Interviewer: What is the starting design, and how does it sit on its target?

The target is an HPt domain-containing protein from Chromatiales, possibly just one domain of it: MKIIEEILADAQTLRDELALQLKLGTAEAKDEFEKLEPHLHKLKRKTHPIADLAGYTTKELAIAAELRIKADTADDAKTALKLAAEELKDGFEKIKKSI

The starting binder is a 67-residue minibinder: SKAIKAAIRIFRRAKKKGLVTSEFRILFLDVLLGDDDDDDDDDDDEVIEKRLERNVKKLEEILRKNS

Here is the predicted structure of the unmutated complex.
């Protein structure tokens, strides 16, 4: 899924920028980053086989996501992946703003 | 599992109301992605499902208390 990949790339960029900026952050910002960052790694693992295929279809993404996320349907798994990527991006943005 | 669908629904309601705090976000991500302790292949689907249901109830409680 191209949209999920784009959100993940944005989240990774924000994570990398934030990691450099944390030296200026409060203890609270550092704590929030430490709690949030591991979920980026987990999400990448759940999408990794999909992300390596440049031409893959939405159906293939949904099937792979269902196997990696314990959802009842491929559509719910796809929605969960998208929401998780969006919340990682939003979470990193909020921490960055607090610095 | 039905827990993921429920978590999505609860999260969308919380986001619409502006109630997605840092703690709520982390718990939501824990539901969707599992936590670190899971080494996950385990197991027993019943154990996994009960844990998911428990975490979804935590999300619902946070939403209820803050609405």
């Amino acid at each position: 899924m191209k949209i999920i990949e784009e959100i993940l790339a944005d989240a990774q960029t924000l994570r990398d920028e934030l990691a450099l900026q944390l030296k200026l952050g409060t203890a609270e910002a550092k704590d929030e980053f430490e709690k949030l960052e591991p979920h980026l790694h987990k999400l990448k693992r759940k999408t990794h086989p999909i992300a390596d295929l440049a031409g893959y279809t939405t159906k293939e993404l949904a099937i792979a996501a269902e196997l990696r996320i314990k959802a009842d349907t491929a559509d719910d798994a796809k929605t969960a992946l998208k929401l998780a990527a969006e919340e990682l991006k939003d979470g990193f943005e909020k921490i960055k703003k607090s610095i | 599992s039905k827990a993921i669908k429920a978590a999505i629904r609860i999260f969308r309601r919380a986001k619409k109301k502006g109630l997605v705090t840092s703690e709520f976000r982390i718990l939501f991500l824990d539901v969707l992605l599992g936590d670190d302790d899971d080494d996950d292949d385990d197991d027993d689907d019943e154990v996994i499902e009960k844990r998911l249901e428990r975490n979804v109830k935590k999300l619902e409680e946070i939403l209820r208390k803050n609405s």

Designer: Every structure and binding change here is a computational prediction rather than an observation. The binder lays its first two helices against a largely helical face of the target. From helix 1, Ile4, Ile8 and Phe11 cover the target's Ala71, Thr79, Ala80 and Leu83. From helix 2, Ile26, Phe28, Leu29, Leu32 and Leu33 spread over a patch that includes the target's Leu36, His39, Leu43, Leu83, Ala84 and Leu88. Around them, the binder's Lys5 pairs with the target's Asp76, and its Lys15 and Arg25 with the target's Glu87.

Interviewer: What happens with L32I, in helix 2?

Designer: It comes out ahead in the prediction and becomes the baseline. Leucine rests against the target's Ala80 and Ala84, while isoleucine keeps only Ala80, and the binder's Ile8 gains contact with the target's Asp76. Branching closer to the backbone may fit this alanine-lined surface better, though the contacts alone don't explain the gain.

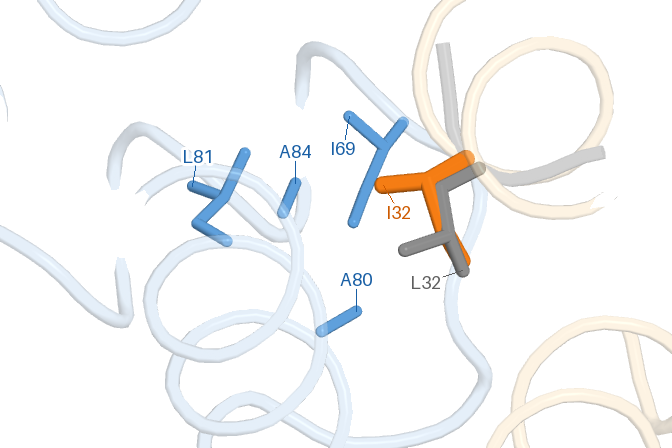
L32I beside the target's Ile69, Ala80, Leu81 and Ala84, with the old side chain gray, the new one orange and target residues blue. Here and below, any dashes link polar atoms that lie close in one sampled model; some don't hold up in repeat predictions, and the text doesn't count them.

Interviewer: And S22A/D35T?

Designer: Predicted binding is essentially unchanged, so the baseline stays. Alanine in helix 2 sits more snugly against the target's Glu32 than serine does. In the following loop, threonine only grazes the target's Lys42, just as aspartate does.

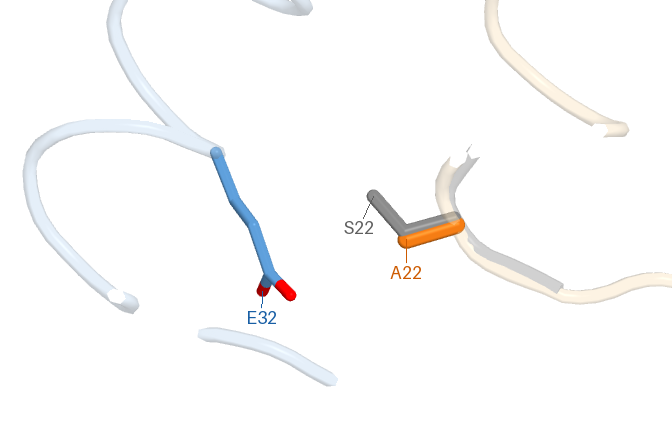
S22A with the target's Glu32.

Interviewer: How does I4F fare, in helix 1?

Designer: It is predicted to impair binding and is dropped. Isoleucine touches the target's Ala71, and the ring extends that to Ile69 and Ala80. However, the binder's Ser1 loses its backbone hydrogen bond to the target's Lys70, and its Ile8 leaves the target's Asp76. The extra bulk may displace this end of the helix, costing more than the ring adds.

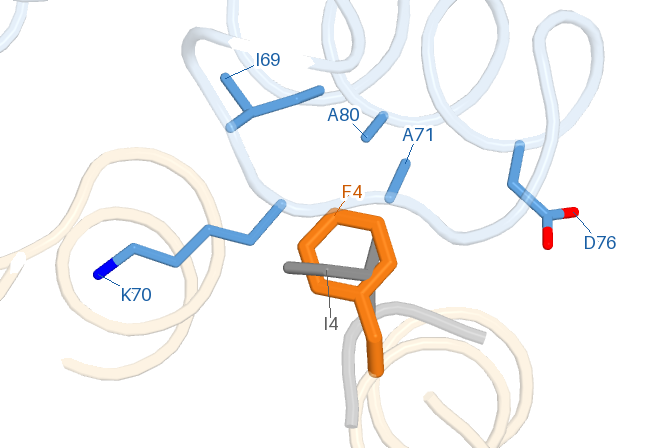
I4F among the target's Ile69, Lys70, Ala71, Asp76 and Ala80.

Interviewer: What about R25K, in helix 2?

Designer: It comes out level in the prediction and isn't kept. Like arginine, lysine forms a salt bridge with the target's Glu87 and a hydrogen bond to its backbone. It gives up the target's Gly91, escapes the like charge of Lys94 and pairs with Asp90, which the binder's Lys15 releases. Either long, positive side chain seems to serve.

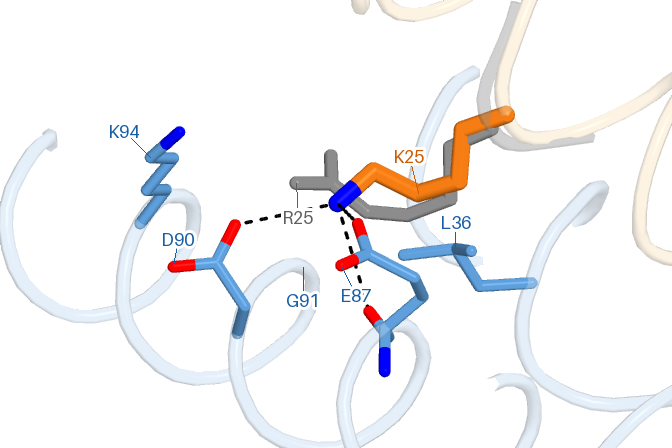
R25K with the target's Leu36, Glu87, Asp90, Gly91 and Lys94.

Interviewer: Take F28I/L33Q, both in that same helix.

Designer: That variant comes out far behind in the prediction and is discarded. Phe28 lies against the target's Leu83, which isoleucine scarcely reaches. Leu33 nestles against the target's His39, Lys42 and Leu43, and glutamine stays there, hydrogen bonding to His39 and the backbone of Leu43. Those bonds may not repay the cost of removing a polar group from water. Losing the ring could matter too, and the two effects can't be separated.

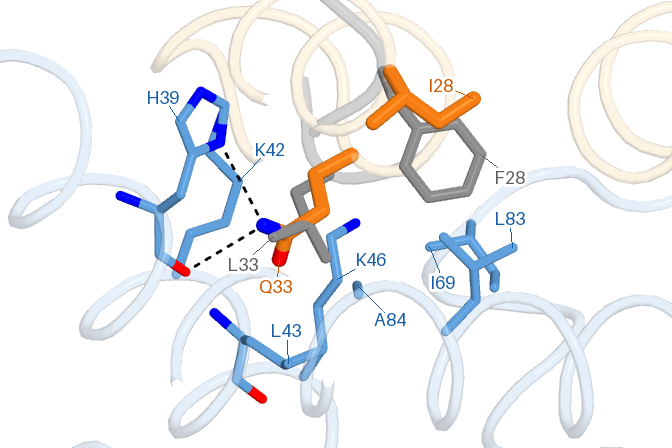
F28I/L33Q with the target's His39, Lys42, Leu43, Lys46, Ile69, Leu83 and Ala84.

Interviewer: What does S22D/L52R do?

Designer: The pair is predicted to improve binding, and both substitutions join L32I in the baseline. Where serine only brushes the target's Glu32, aspartate forms a salt bridge with the target's Lys94, despite lying near Glu32's negative charge. In helix 3, Leu52 has no lasting contact, whereas arginine reaches the backbone of the target's Ile69 with a hydrogen bond. Either new polar link, or both, could account for the gain.

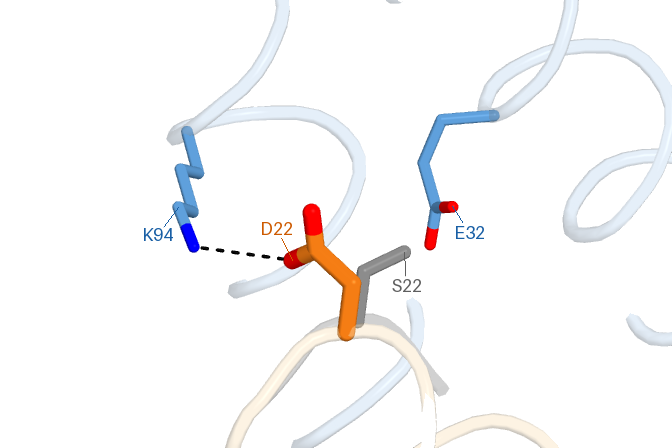
S22D with the target's Glu32 and Lys94.

Interviewer: And K5R/D45E?

Designer: The prediction hardly moves, and neither is kept. Arginine preserves lysine's salt bridge with the target's Asp76 and adds closer contact. In helix 3, glutamate still touches the target's Lys70 but loses aspartate's salt bridge to it. These effects might cancel, or both might be negligible.

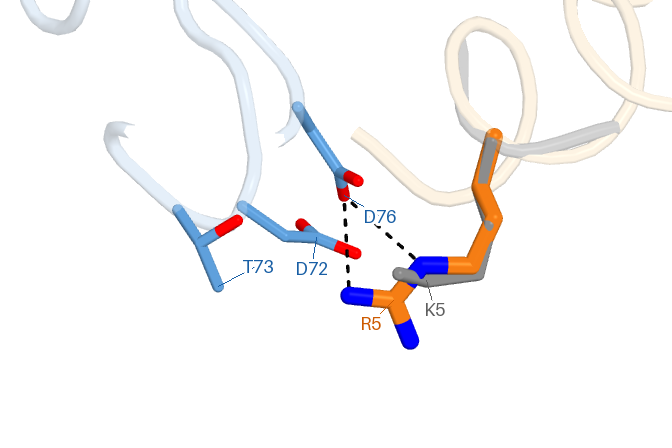
K5R with the target's Asp72, Thr73 and Asp76.

Interviewer: How does R25P turn out?

Designer: It falls behind in the prediction, so Arg25 stays. Proline loses the salt bridge and hydrogen bond to the target's Glu87, along with contact at Gly91. It also lacks the backbone NH that helices use for hydrogen bonding. Since lysine is tolerated, the likely need is for reach and positive charge on an undisturbed helix.

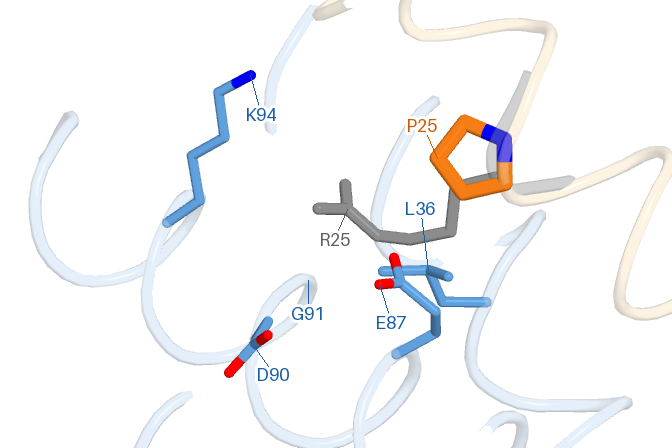
R25P with the target's Leu36, Glu87, Asp90, Gly91 and Lys94.

Interviewer: What about F11W, in helix 1?

Designer: Predicted binding holds steady, and the baseline keeps phenylalanine. Both rings lie against the target's Leu83 and Glu87, and tryptophan adds a hydrogen bond to Glu87. There appears to be room for it, but such a bond may merely replace one with water.

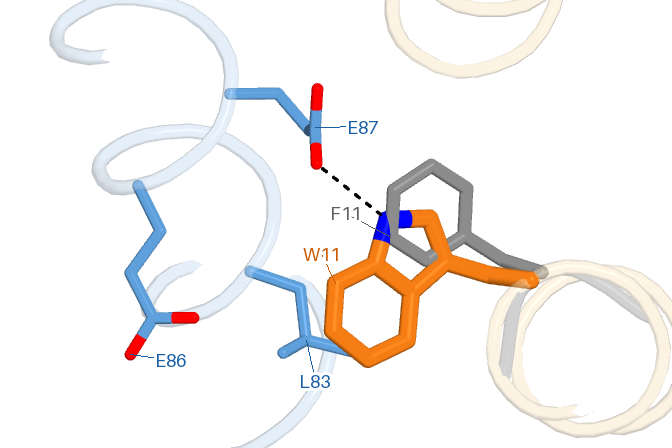
F11W with the target's Leu83, Glu86 and Glu87.

Interviewer: And D43E/I48Y?

Designer: This variant ties with the baseline in the prediction and is set aside. The binder's Asp43, in the acidic loop, skims the target's Lys70, while glutamate makes no persistent contact. In helix 3, tyrosine leans on that lysine as isoleucine does, so the larger side chain finds no new partner.

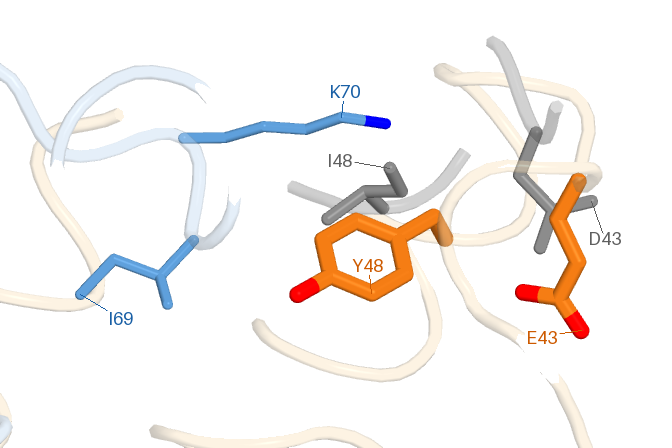
D43E/I48Y with the target's Ile69 and Lys70.

Interviewer: What does I48V do?

Designer: It makes no appreciable difference to predicted binding, so isoleucine remains. The shorter valine nearly loses touch with the target's Lys70. Together with the tyrosine variant, that suggests this contact contributes little.

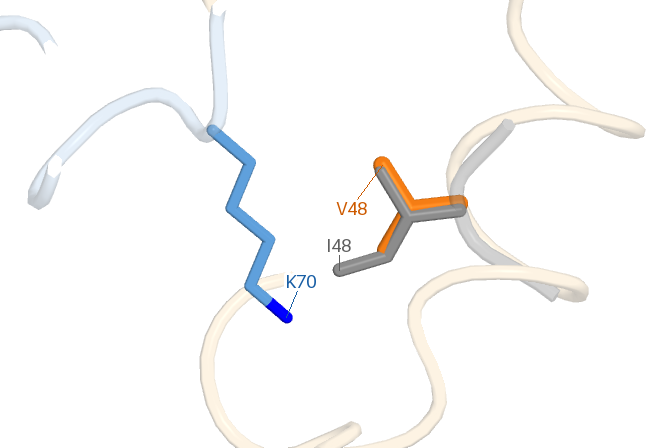
I48V with the target's Lys70.

Interviewer: How does K5R fare by itself?

Designer: It comes out even in the prediction and isn't adopted. Arginine again keeps the salt bridge and lies closer against the target's Asp76. That implies D45E isn't masking a real benefit in the paired variant.

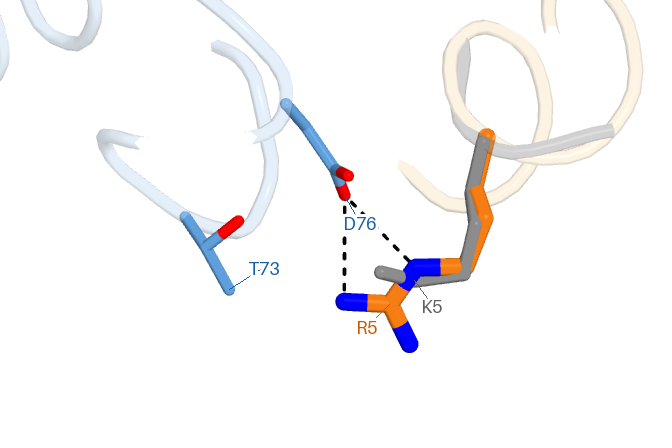
K5R with the target's Thr73 and Asp76.

Interviewer: What happens with F11T?

Designer: Predicted binding stays about where it is, and the baseline stands. Threonine loses the ring's contacts with the target's Leu83 and Glu87. Meanwhile the binder's Lys15 gains a salt bridge to the target's Glu86, and its Arg25 touches the target's Leu36 and Asp90. Those neighbours may compensate, or the ring may contribute less than its contacts suggest.

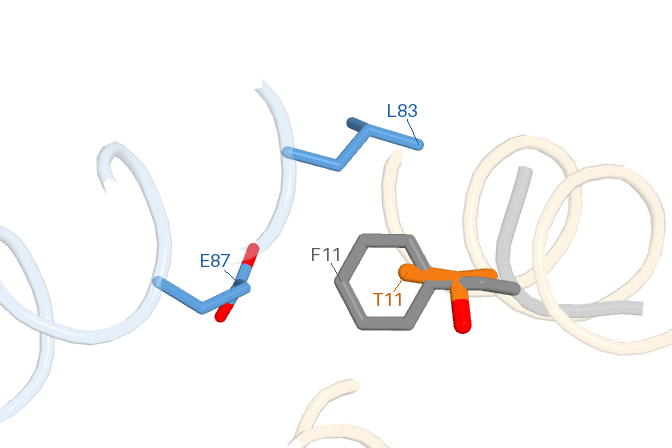
F11T with the target's Leu83 and Glu87.

Interviewer: And L29M/D43T?

Designer: Together they are predicted to impair binding, and neither is carried forward. Methionine keeps leucine's contacts with the target's His39, Ala84 and Leu88 and adds Glu87. Threonine trades a faint touch on the target's Lys70 for a backbone hydrogen bond to Arg68, while the binder's Ser1 loses its bond to the target's Asp72. Flexible methionine may cost more to hold in place, or the loop may miss its charge, but neither substitution is isolated.

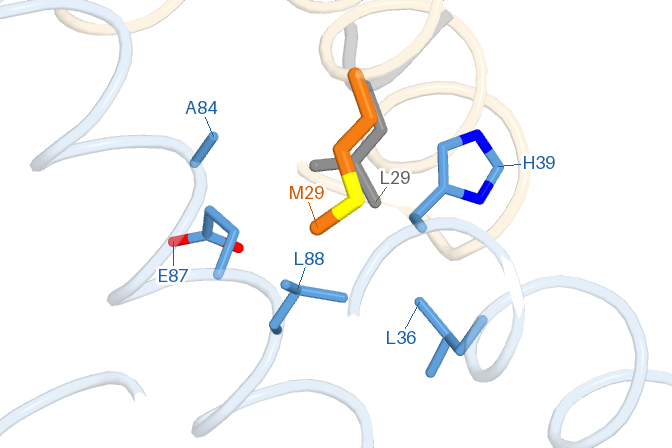
L29M with the target's Leu36, His39, Ala84, Glu87 and Leu88.

Interviewer: What about D39E, in the acidic loop?

Designer: It is neutral in the prediction, so aspartate stays. The binder's Asp39 has a salt bridge with the target's Arg45, and glutamate finds no stable partner. An exposed ion pair on a probably mobile loop may be worth little.

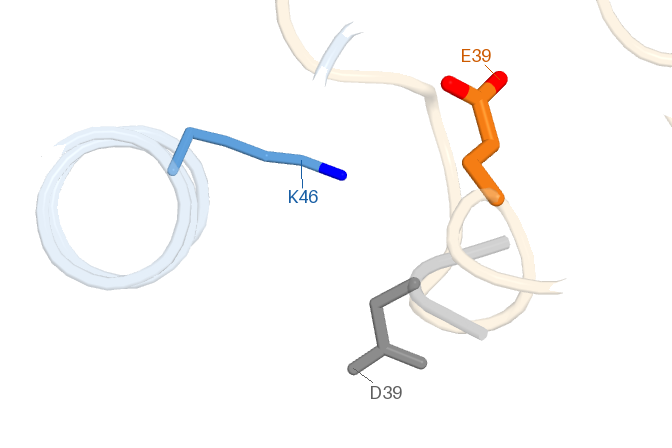
D39E near the target's Lys46, with the old binder laid onto the new pose.

Interviewer: How does D30R fare, in helix 2?

Designer: It comes out ahead in the prediction and enters the baseline. Aspartate hydrogen bonds to the target's His39, which arginine only grazes. Elsewhere, the binder's Ile26 gains the target's Glu32 and its Phe28 gains the target's Glu87, while its Lys5 loses the salt bridge to the target's Asp76. The contacts offer no clear explanation. Arginine favors helices more than aspartate does, which might help.

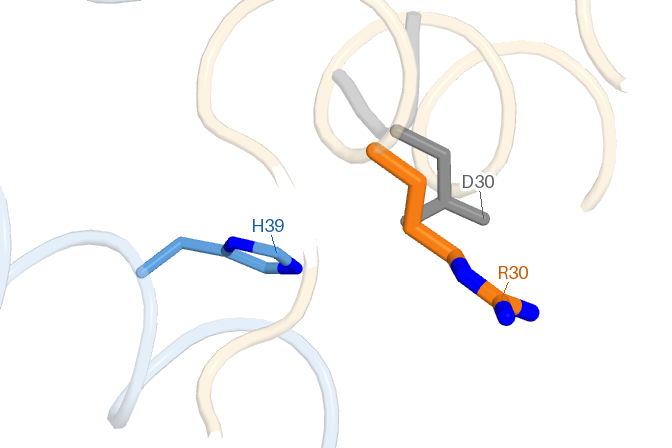
D30R with the target's His39.

Interviewer: And R12N, in helix 1?

Designer: Predicted binding is much the same, so arginine is retained. It just skirts the target's Thr79, and asparagine just skirts Leu83, so the position looks peripheral. The binder's Lys5 regains its salt bridge to the target's Asp76 without evident benefit.

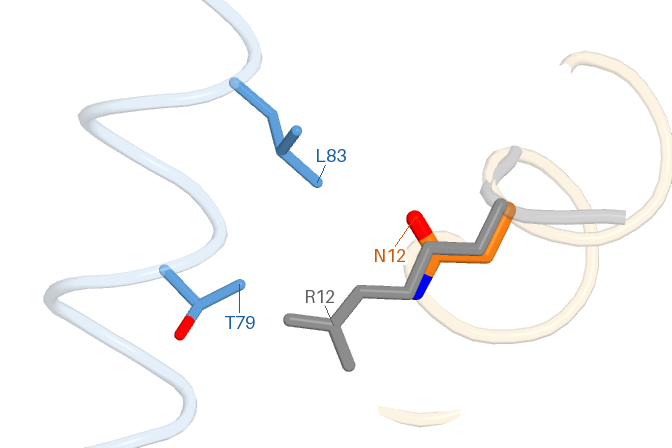
R12N with the target's Thr79 and Leu83.

Interviewer: Which design is best overall?

Designer: The one carrying S22D/D30R/L32I/L52R, which comes out far ahead of the start in the prediction, with a confidently modelled interface. Its acidic loop and helix 3 also engage the target's Arg68, through Asp41, Asp43, Asp45, Ile48 and Arg52.

Its sequence is: SKAIKAAIRIFRRAKKKGLVTDEFRILFLRVILGDDDDDDDDDDDEVIEKRRERNVKKLEEILRKNS

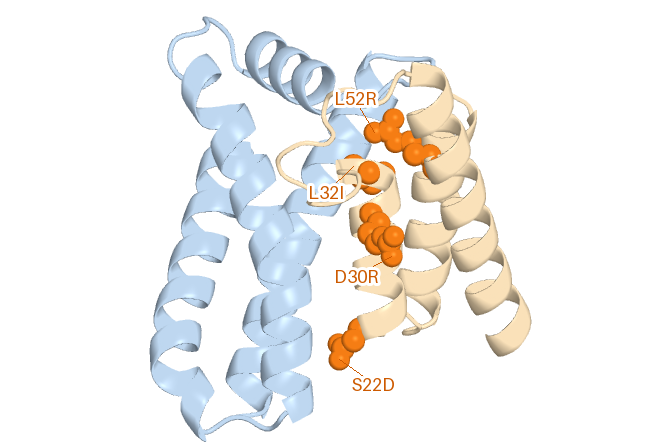
The whole final complex, with the target pale blue, the binder pale orange and side chains that differ from the start as orange spheres.

Interviewer: So what does this target want from a binder?

Designer: The predictions favor a nonpolar centre of well-fitting side chains. That means Ile4 and Ile8 along the target's Ala71, Ala80 and Leu83, with Ile26, Phe28, Leu29, Ile32 and Leu33 across the patch around its Leu36, His39, Leu83 and Ala84. Ile8 and Ile26 are never varied, so their importance is inferred from contacts alone.

At the rim, they favor arginine or lysine at binder position 25 for the target's Glu87, arginine over aspartate at 30, and Asp22 together with Arg52, reaching the target's Lys94 and the backbone of its loop at Arg68 and Ile69. Binder positions 5, 11, 12, 39 and 48 tolerate the substitutions tried. The predictions argue against a bulky ring at 4, proline at 25, the pair L29M/D43T and especially the pair F28I/L33Q.